The target is an ABM domain-containing protein from Pseudomonadota.

Target sequence: MILRIWRARSIGAGVERYGRHFQDRVVPDLRGRPGFLGATLSRRSVGDATELMVETRWASLDAIRAFAGEAAEAAVVEPEAREVLIDYDERVAHYEIVTEADAAPRAE

Starting nanobody, numbered sequentially along the chain: QVQLVESGGGLVQAGGSLRLSCAASGFTVSKYSMAWYRQAPGKEREWVAAIILAEDEPKYADSVKGRFTISRDNAKNTVYLQMNSLKPEDTAVYYCYVNIGKKYWGQGTQVTVSA

Backbone model:
């Protein structure tokens, strides 16, 4: 299982506009893709700007290549996203997921 | 082919004004978000001002709000930073920035504000 991490930066209304883009374009585009397991959009303050992080989970690197192309580390950034961002990663990070734990113990 | 060239820096007394210019080539400034950053000696580069492409209204760091104005002249393919009521704390190298699928910085222009 692979974690794919992309970061960006925006300010003011650009942050909210990216959130709508994520819900209205990014998530729907991903939901039918073989091997896509889920996504999270997070944010934090960095000085007077806001850093955004999109975290997607995938079954395999091959599933990511089917989505992003053979140069899997290349970011997939829609024109609409570029219009509301002052900065973003052109290359993403991939991590192999080694361990996950829930906040509450499971009965298994 | 993409290039950003800053100009307009210099030495100015506190309370004075400067106008920085960023001449762009290899892309059209009206099609991308553009930003100014600055770096003071011994400090990290910090964001100062930006024009977000989808926004009509420019955005500013709290430390410069009301004193600095970012604008662009699409006919000259140039972005400006008008800096008024300058303070010694504004002393830094000022950089123009764009990300068009790759990050591009200008060479920077020195602004020095004397007490």

Nothing here was measured: every structure and every effect on binding is a model's prediction.

The first candidate makes the mutation N99T in the binder's CDR3, where the asparagine hydrogen-bonds to the target's D87, Y88 and E90. N99T is predicted to be unfavorable for binding, and the model cannot place the variant reliably. Threonine probably lacks the reach and the amide group needed to link these residues. The starting design remains the template, the best design so far, on which each candidate is built and against which it is judged.

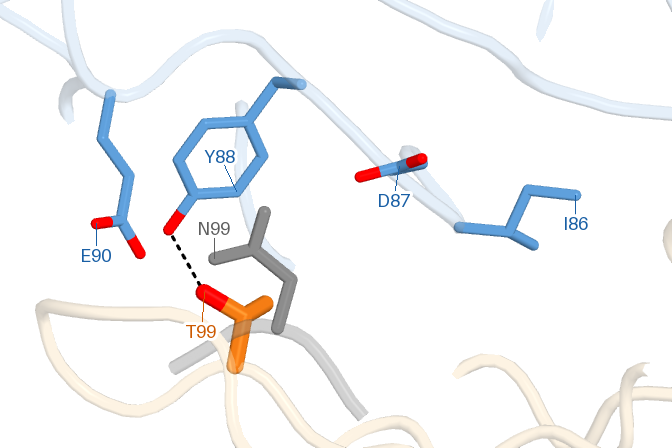
N99T near target I86, D87, Y88 and E90, with the old side chain gray, the new one orange and the target's residues blue. These views use one predicted model apiece and draw its polar contacts as dashes; the text counts only contacts that most of the models share.

G101N adds a side chain to a CDR3 glycine whose backbone hydrogen-bonds to target Y88. Predicted binding goes down, and the binder's position becomes uncertain. The loop may need glycine's small size or its unusual backbone freedom.

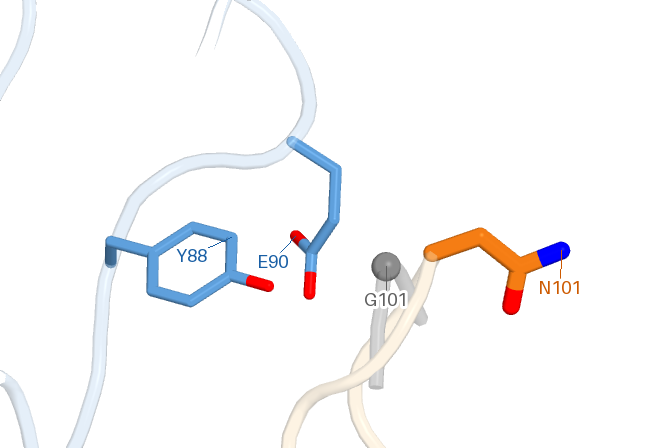
G101N with target Y88 and E90.

The next candidate combines S33N in CDR1 with L53I and A54T in CDR2. S33 hydrogen-bonds to the backbone of target L85, L53 and A54 make backbone hydrogen bonds with target E83, and A54 also bonds to target R17. When these mutations are introduced, the modelled complex is tighter, and all three enter the template.

N33 now reaches the target's backbone at R82 and E83 as well as L85. I53 rests against E83 without the former backbone bond, while T54 keeps bonds to R17 and E83 and also touches V84. The wider hydrogen bonding of N33 is a plausible contributor, but no single mutation can be credited.

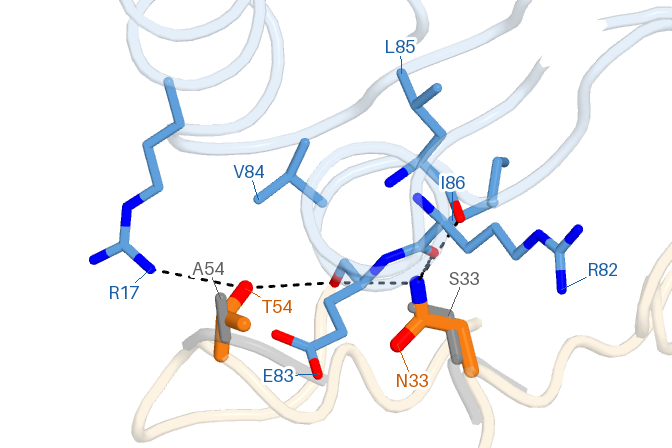
S33N and A54T with target R17 and R82 through I86.

Y97L replaces a CDR3 tyrosine that lies against target D87 and hydrogen-bonds to it. The prediction suggests that this hurts binding badly, and it offers no dependable complex. Leucine has neither the hydroxyl nor the flat ring, so either loss could matter.

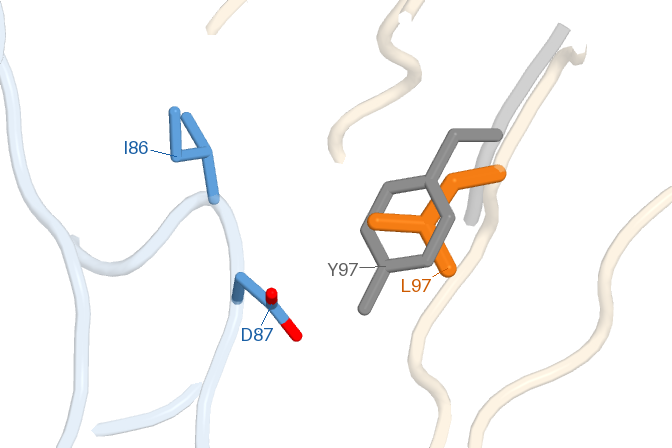
Y97L with target I86 and D87.

Y97M puts a longer, flexible side chain in place of the same tyrosine beside target D87. According to the prediction, this variant binds far worse than the template, again without a clear docking position. Hydrophobic character alone appears insufficient here.

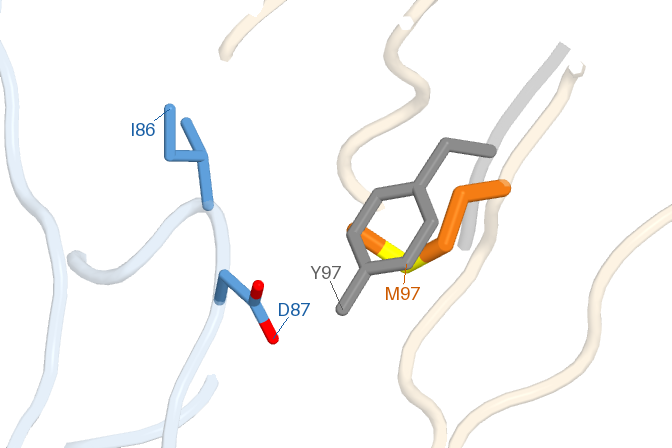
Y97M with target I86 and D87.

I52F, T54A and K103P come together. In the binder's CDR2, I52 touches target I11 and I86, and T54 bonds to target R17 and E83. In CDR3, K103 forms salt bridges with target D87 and E90. The combination is predicted to be strongly unfavorable, leaving the interface unresolved. Phenylalanine may crowd its site, and proline removes a positive charge while constraining the backbone, but their effects cannot be separated from each other or from T54A.

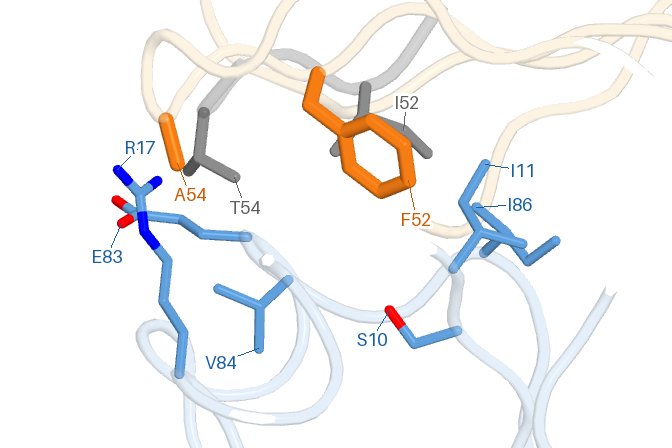
I52F and T54A with target I11, R17, E83, V84 and I86.

Y97F removes only the hydroxyl from the tyrosine that bonds to target D87. Predicted binding goes up, and F97 is carried forward. The ring still lies against D87, and the binder's K103 gains close contact with target D87 and E90. Set beside leucine and methionine, this suggests that the ring matters and its hydrogen bond is dispensable.

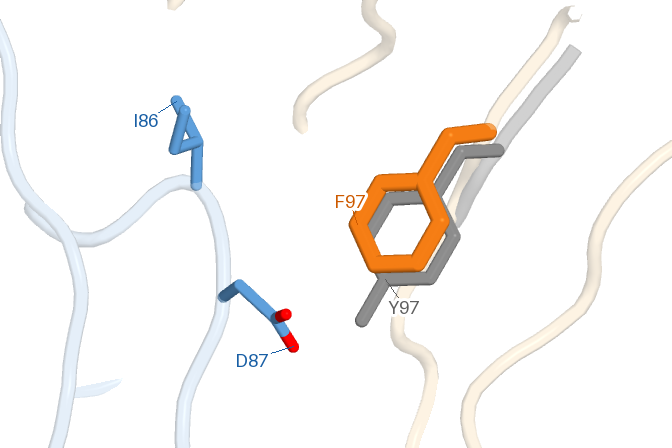
Y97F with target I86 and D87.

K59N shortens a CDR2 side chain that touches target I11 and G12. With this mutation the computed complex is tighter, so N59 joins the template. It keeps the I11 contact and gives up G12. Nearby, the binder's E55 gains a hydrogen bond to the backbone of target G14, while I53 loses contact with target E83. A compact side chain may let CDR2 settle more comfortably.

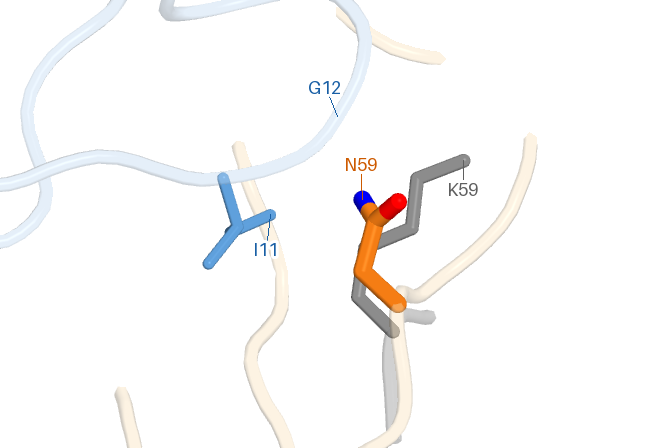
K59N with target I11 and G12.

K103V replaces the lysine that pairs with target D87 and E90 and bonds to the backbone of Y88, although it also sits near the target's positive R9. In the model, this seems to hurt binding severely. Valine only grazes D87 and E90. The lost salt bridges and hydrogen bond probably outweigh any relief of repulsion from R9.

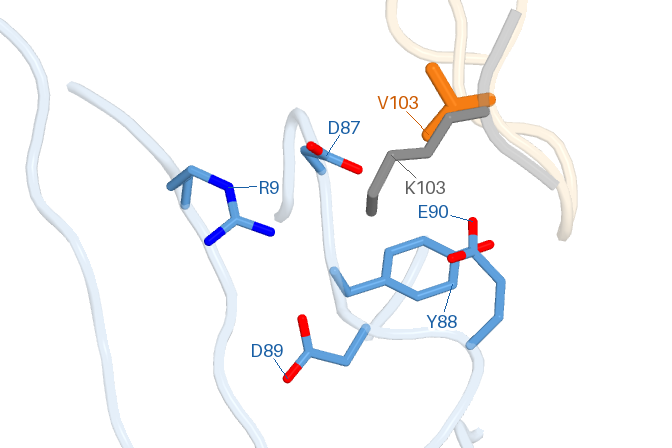
K103V with target R9, D87, Y88 and E90.

N33K, T54W and E55T alter binder residues that hydrogen-bond to the target: N33 to the backbone of R82, E83 and L85, T54 to R17 and E83, and E55 to the backbone of G14. The variant is predicted to bind far worse than the template, and its placement is unreliable. Larger side chains at 33 and 54 may disrupt these bonds, though the blame cannot be divided among the mutations.

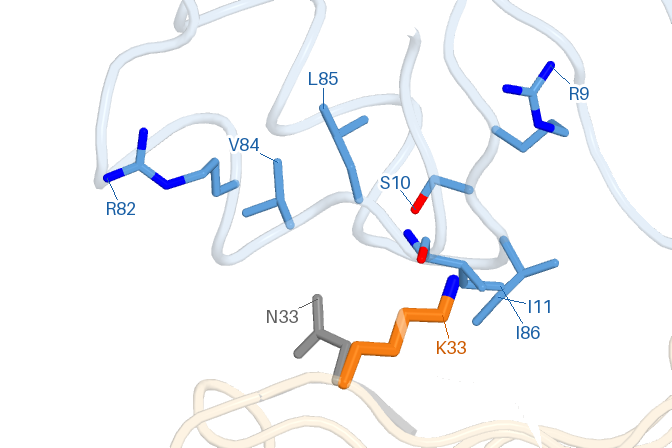
N33K, with the variant laid onto the earlier design's pose, near target I11, R82, V84, L85 and I86.

F97Y returns the hydroxyl to the ring, which now touches target I86 and D87. It is computed to be strongly unfavorable for binding. The hydrogen bond to D87 reappears and the binder's I53 regains target E83, so the contacts do not explain the drop. An added hydrogen bond need not be a gain, perhaps because both partners must shed water to form it.

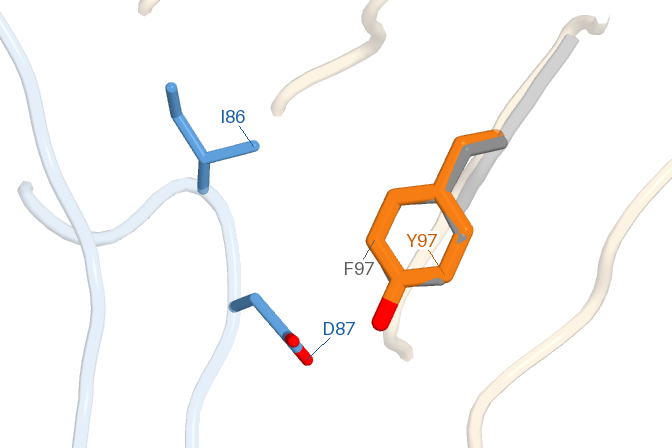
F97Y with target I86 and D87.

N33Y on its own replaces the CDR1 amide that bonds to the backbone of target R82, E83 and L85. Predicted binding falls sharply, and no trustworthy arrangement emerges. Tyrosine is probably too bulky to sit where a small polar group meets the target's main chain.

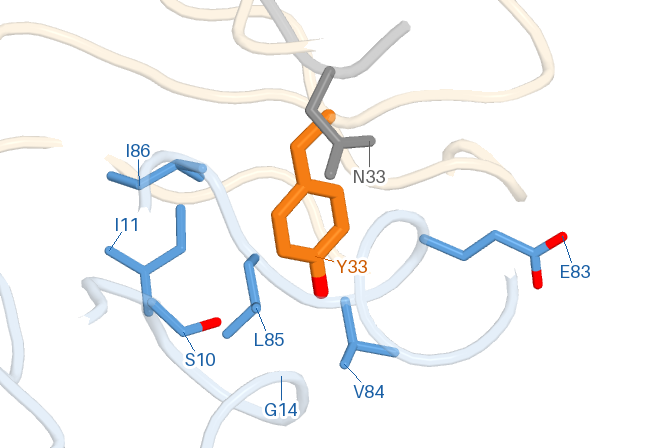
N33Y with target I11 and E83 through I86.

E55D shortens the CDR2 acid that bonds to the backbone of target G14. When it is introduced, the modelled complex is about as tight as before, and the template keeps E55. D55 exchanges the G14 bond for a salt bridge with target R17, and the binder's I53 touches target E83 again. The two arrangements appear roughly equivalent.

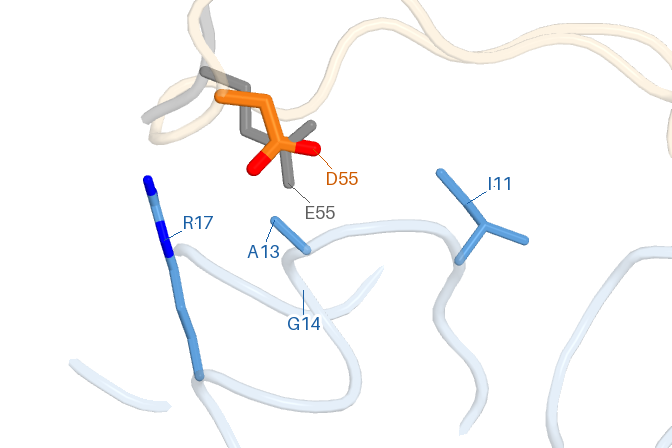
E55D with target A13, G14 and R17.

F97I swaps the ring lying against target I86 and D87 for a branched side chain. This seems to do great harm to predicted binding, with no convincing complex. As with leucine, an aliphatic shape apparently cannot stand in for the flat ring.

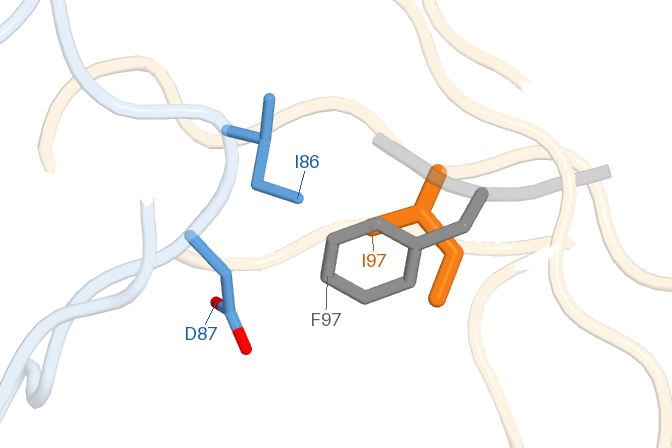
F97I with target I86 and D87.

Another candidate joins A35D in CDR1 with F97G and K102Y in CDR3. A35 and K102 only brush target I86 and E90, respectively, whereas F97 rests on I86 and D87. According to the prediction, the variant binds far worse than the template, and its docking is uncertain. Losing the ring could be enough, but a new charge near I86 or the added tyrosine may contribute.

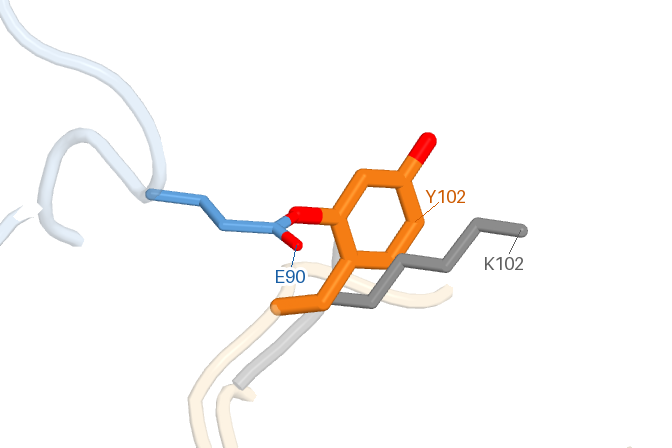
K102Y with target E90.

F97W enlarges the aromatic side chain over target I86 and D87. It is predicted to be highly unfavorable, and the model finds no secure fit. The site probably selects for size as well as flatness.

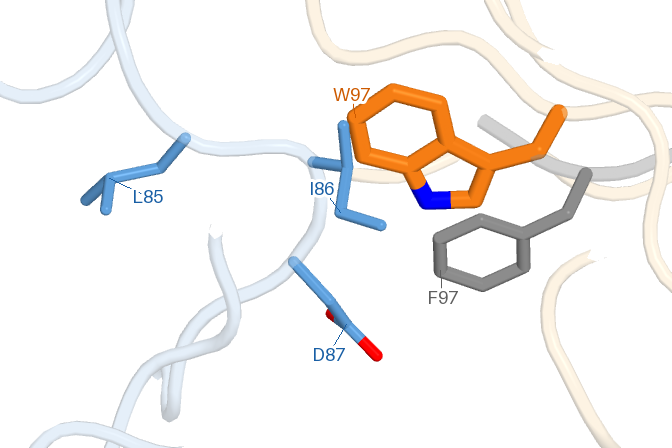
F97W with target L85, I86 and D87.

N99E puts an acid in place of the amide that bonds to target D87, Y88 and E90. Computed binding drops steeply. E99 keeps a bond to the Y88 backbone but loses the other hydrogen bonds and sits near the like charge of E90. The binder's G101 also loses its bond to Y88, and K103 its salt bridge with D87. Together with N99T, this suggests that the acidic patch wants a neutral hydrogen-bond donor of the right length.

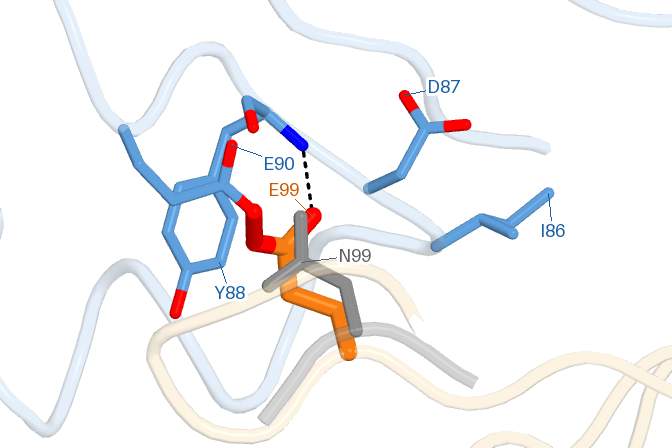
N99E with target I86, D87, Y88 and E90.

N59M offers a longer, nonpolar side chain where the asparagine touches target I11. With it, the predicted complex is weaker. M59 still touches I11, but the binder's T54 loses its bonds to target R17, and E55 trades target G14 for R17. As with the original lysine, a long side chain here may shift CDR2 unfavorably.

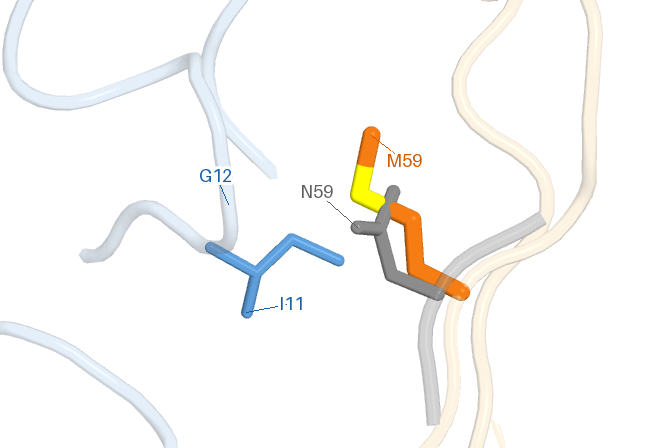
N59M with target I11 and G12.

I52L moves the branch point of a CDR2 side chain resting on target I11. In the prediction, this seems to help binding, and L52 is kept. It preserves the I11 contact, which the binder's A50 now shares, and I53 regains target E83. E55 leaves target G14 for a salt bridge with R17, while T54 loses a hydrogen bond to R17. Leucine's shape may allow snugger packing around I11.

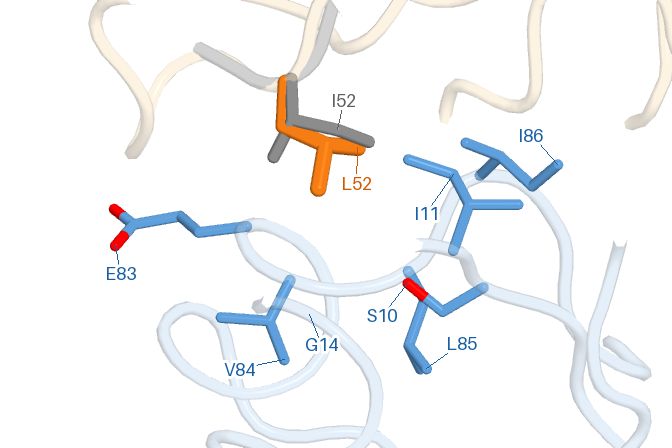
I52L with target I11, E83, V84 and I86.

The best design overall carries S33N, I52L, L53I, A54T, K59N and Y97F. It is predicted to bind far better than the starting nanobody, and its interface is modelled with confidence.

Final sequence: QVQLVESGGGLVQAGGSLRLSCAASGFTVSKYNMAWYRQAPGKEREWVAAILITEDEPNYADSVKGRFTISRDNAKNTVYLQMNSLKPEDTAVYYCFVNIGKKYWGQGTQVTVSA

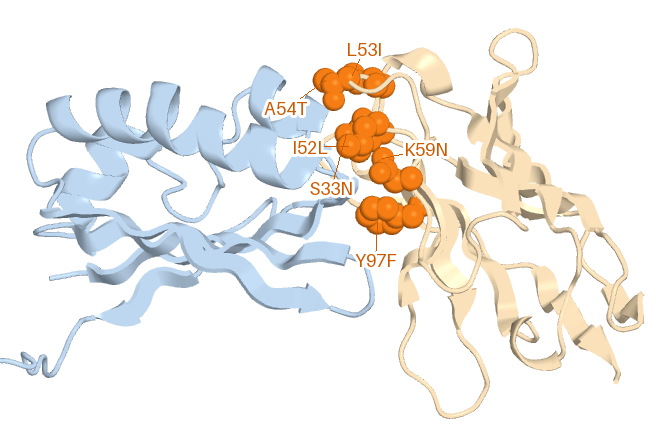
The final complex, with the target pale blue, the binder pale orange and the side chains that differ from the start as orange spheres.

The predictions favor a binder whose CDR3 closely matches the target's D87, Y88 and E90: phenylalanine at 97, asparagine at 99, glycine at 101 and a positively charged lysine at 103. Against the target's backbone at R82, E83 and L85, they favor a small polar amide at binder position 33, adopted together with I53 and T54 beside E83. Around target I11, they prefer leucine at 52 and a compact asparagine at 59, next to the framework's W47. Either acid serves at binder position 55, facing target G14 and R17.

They disfavor bulk at 33, long side chains at 59, an acid or threonine at 99, loss of the charge at 103, and every tested alternative to phenylalanine at 97, even tyrosine with its extra hydrogen bond.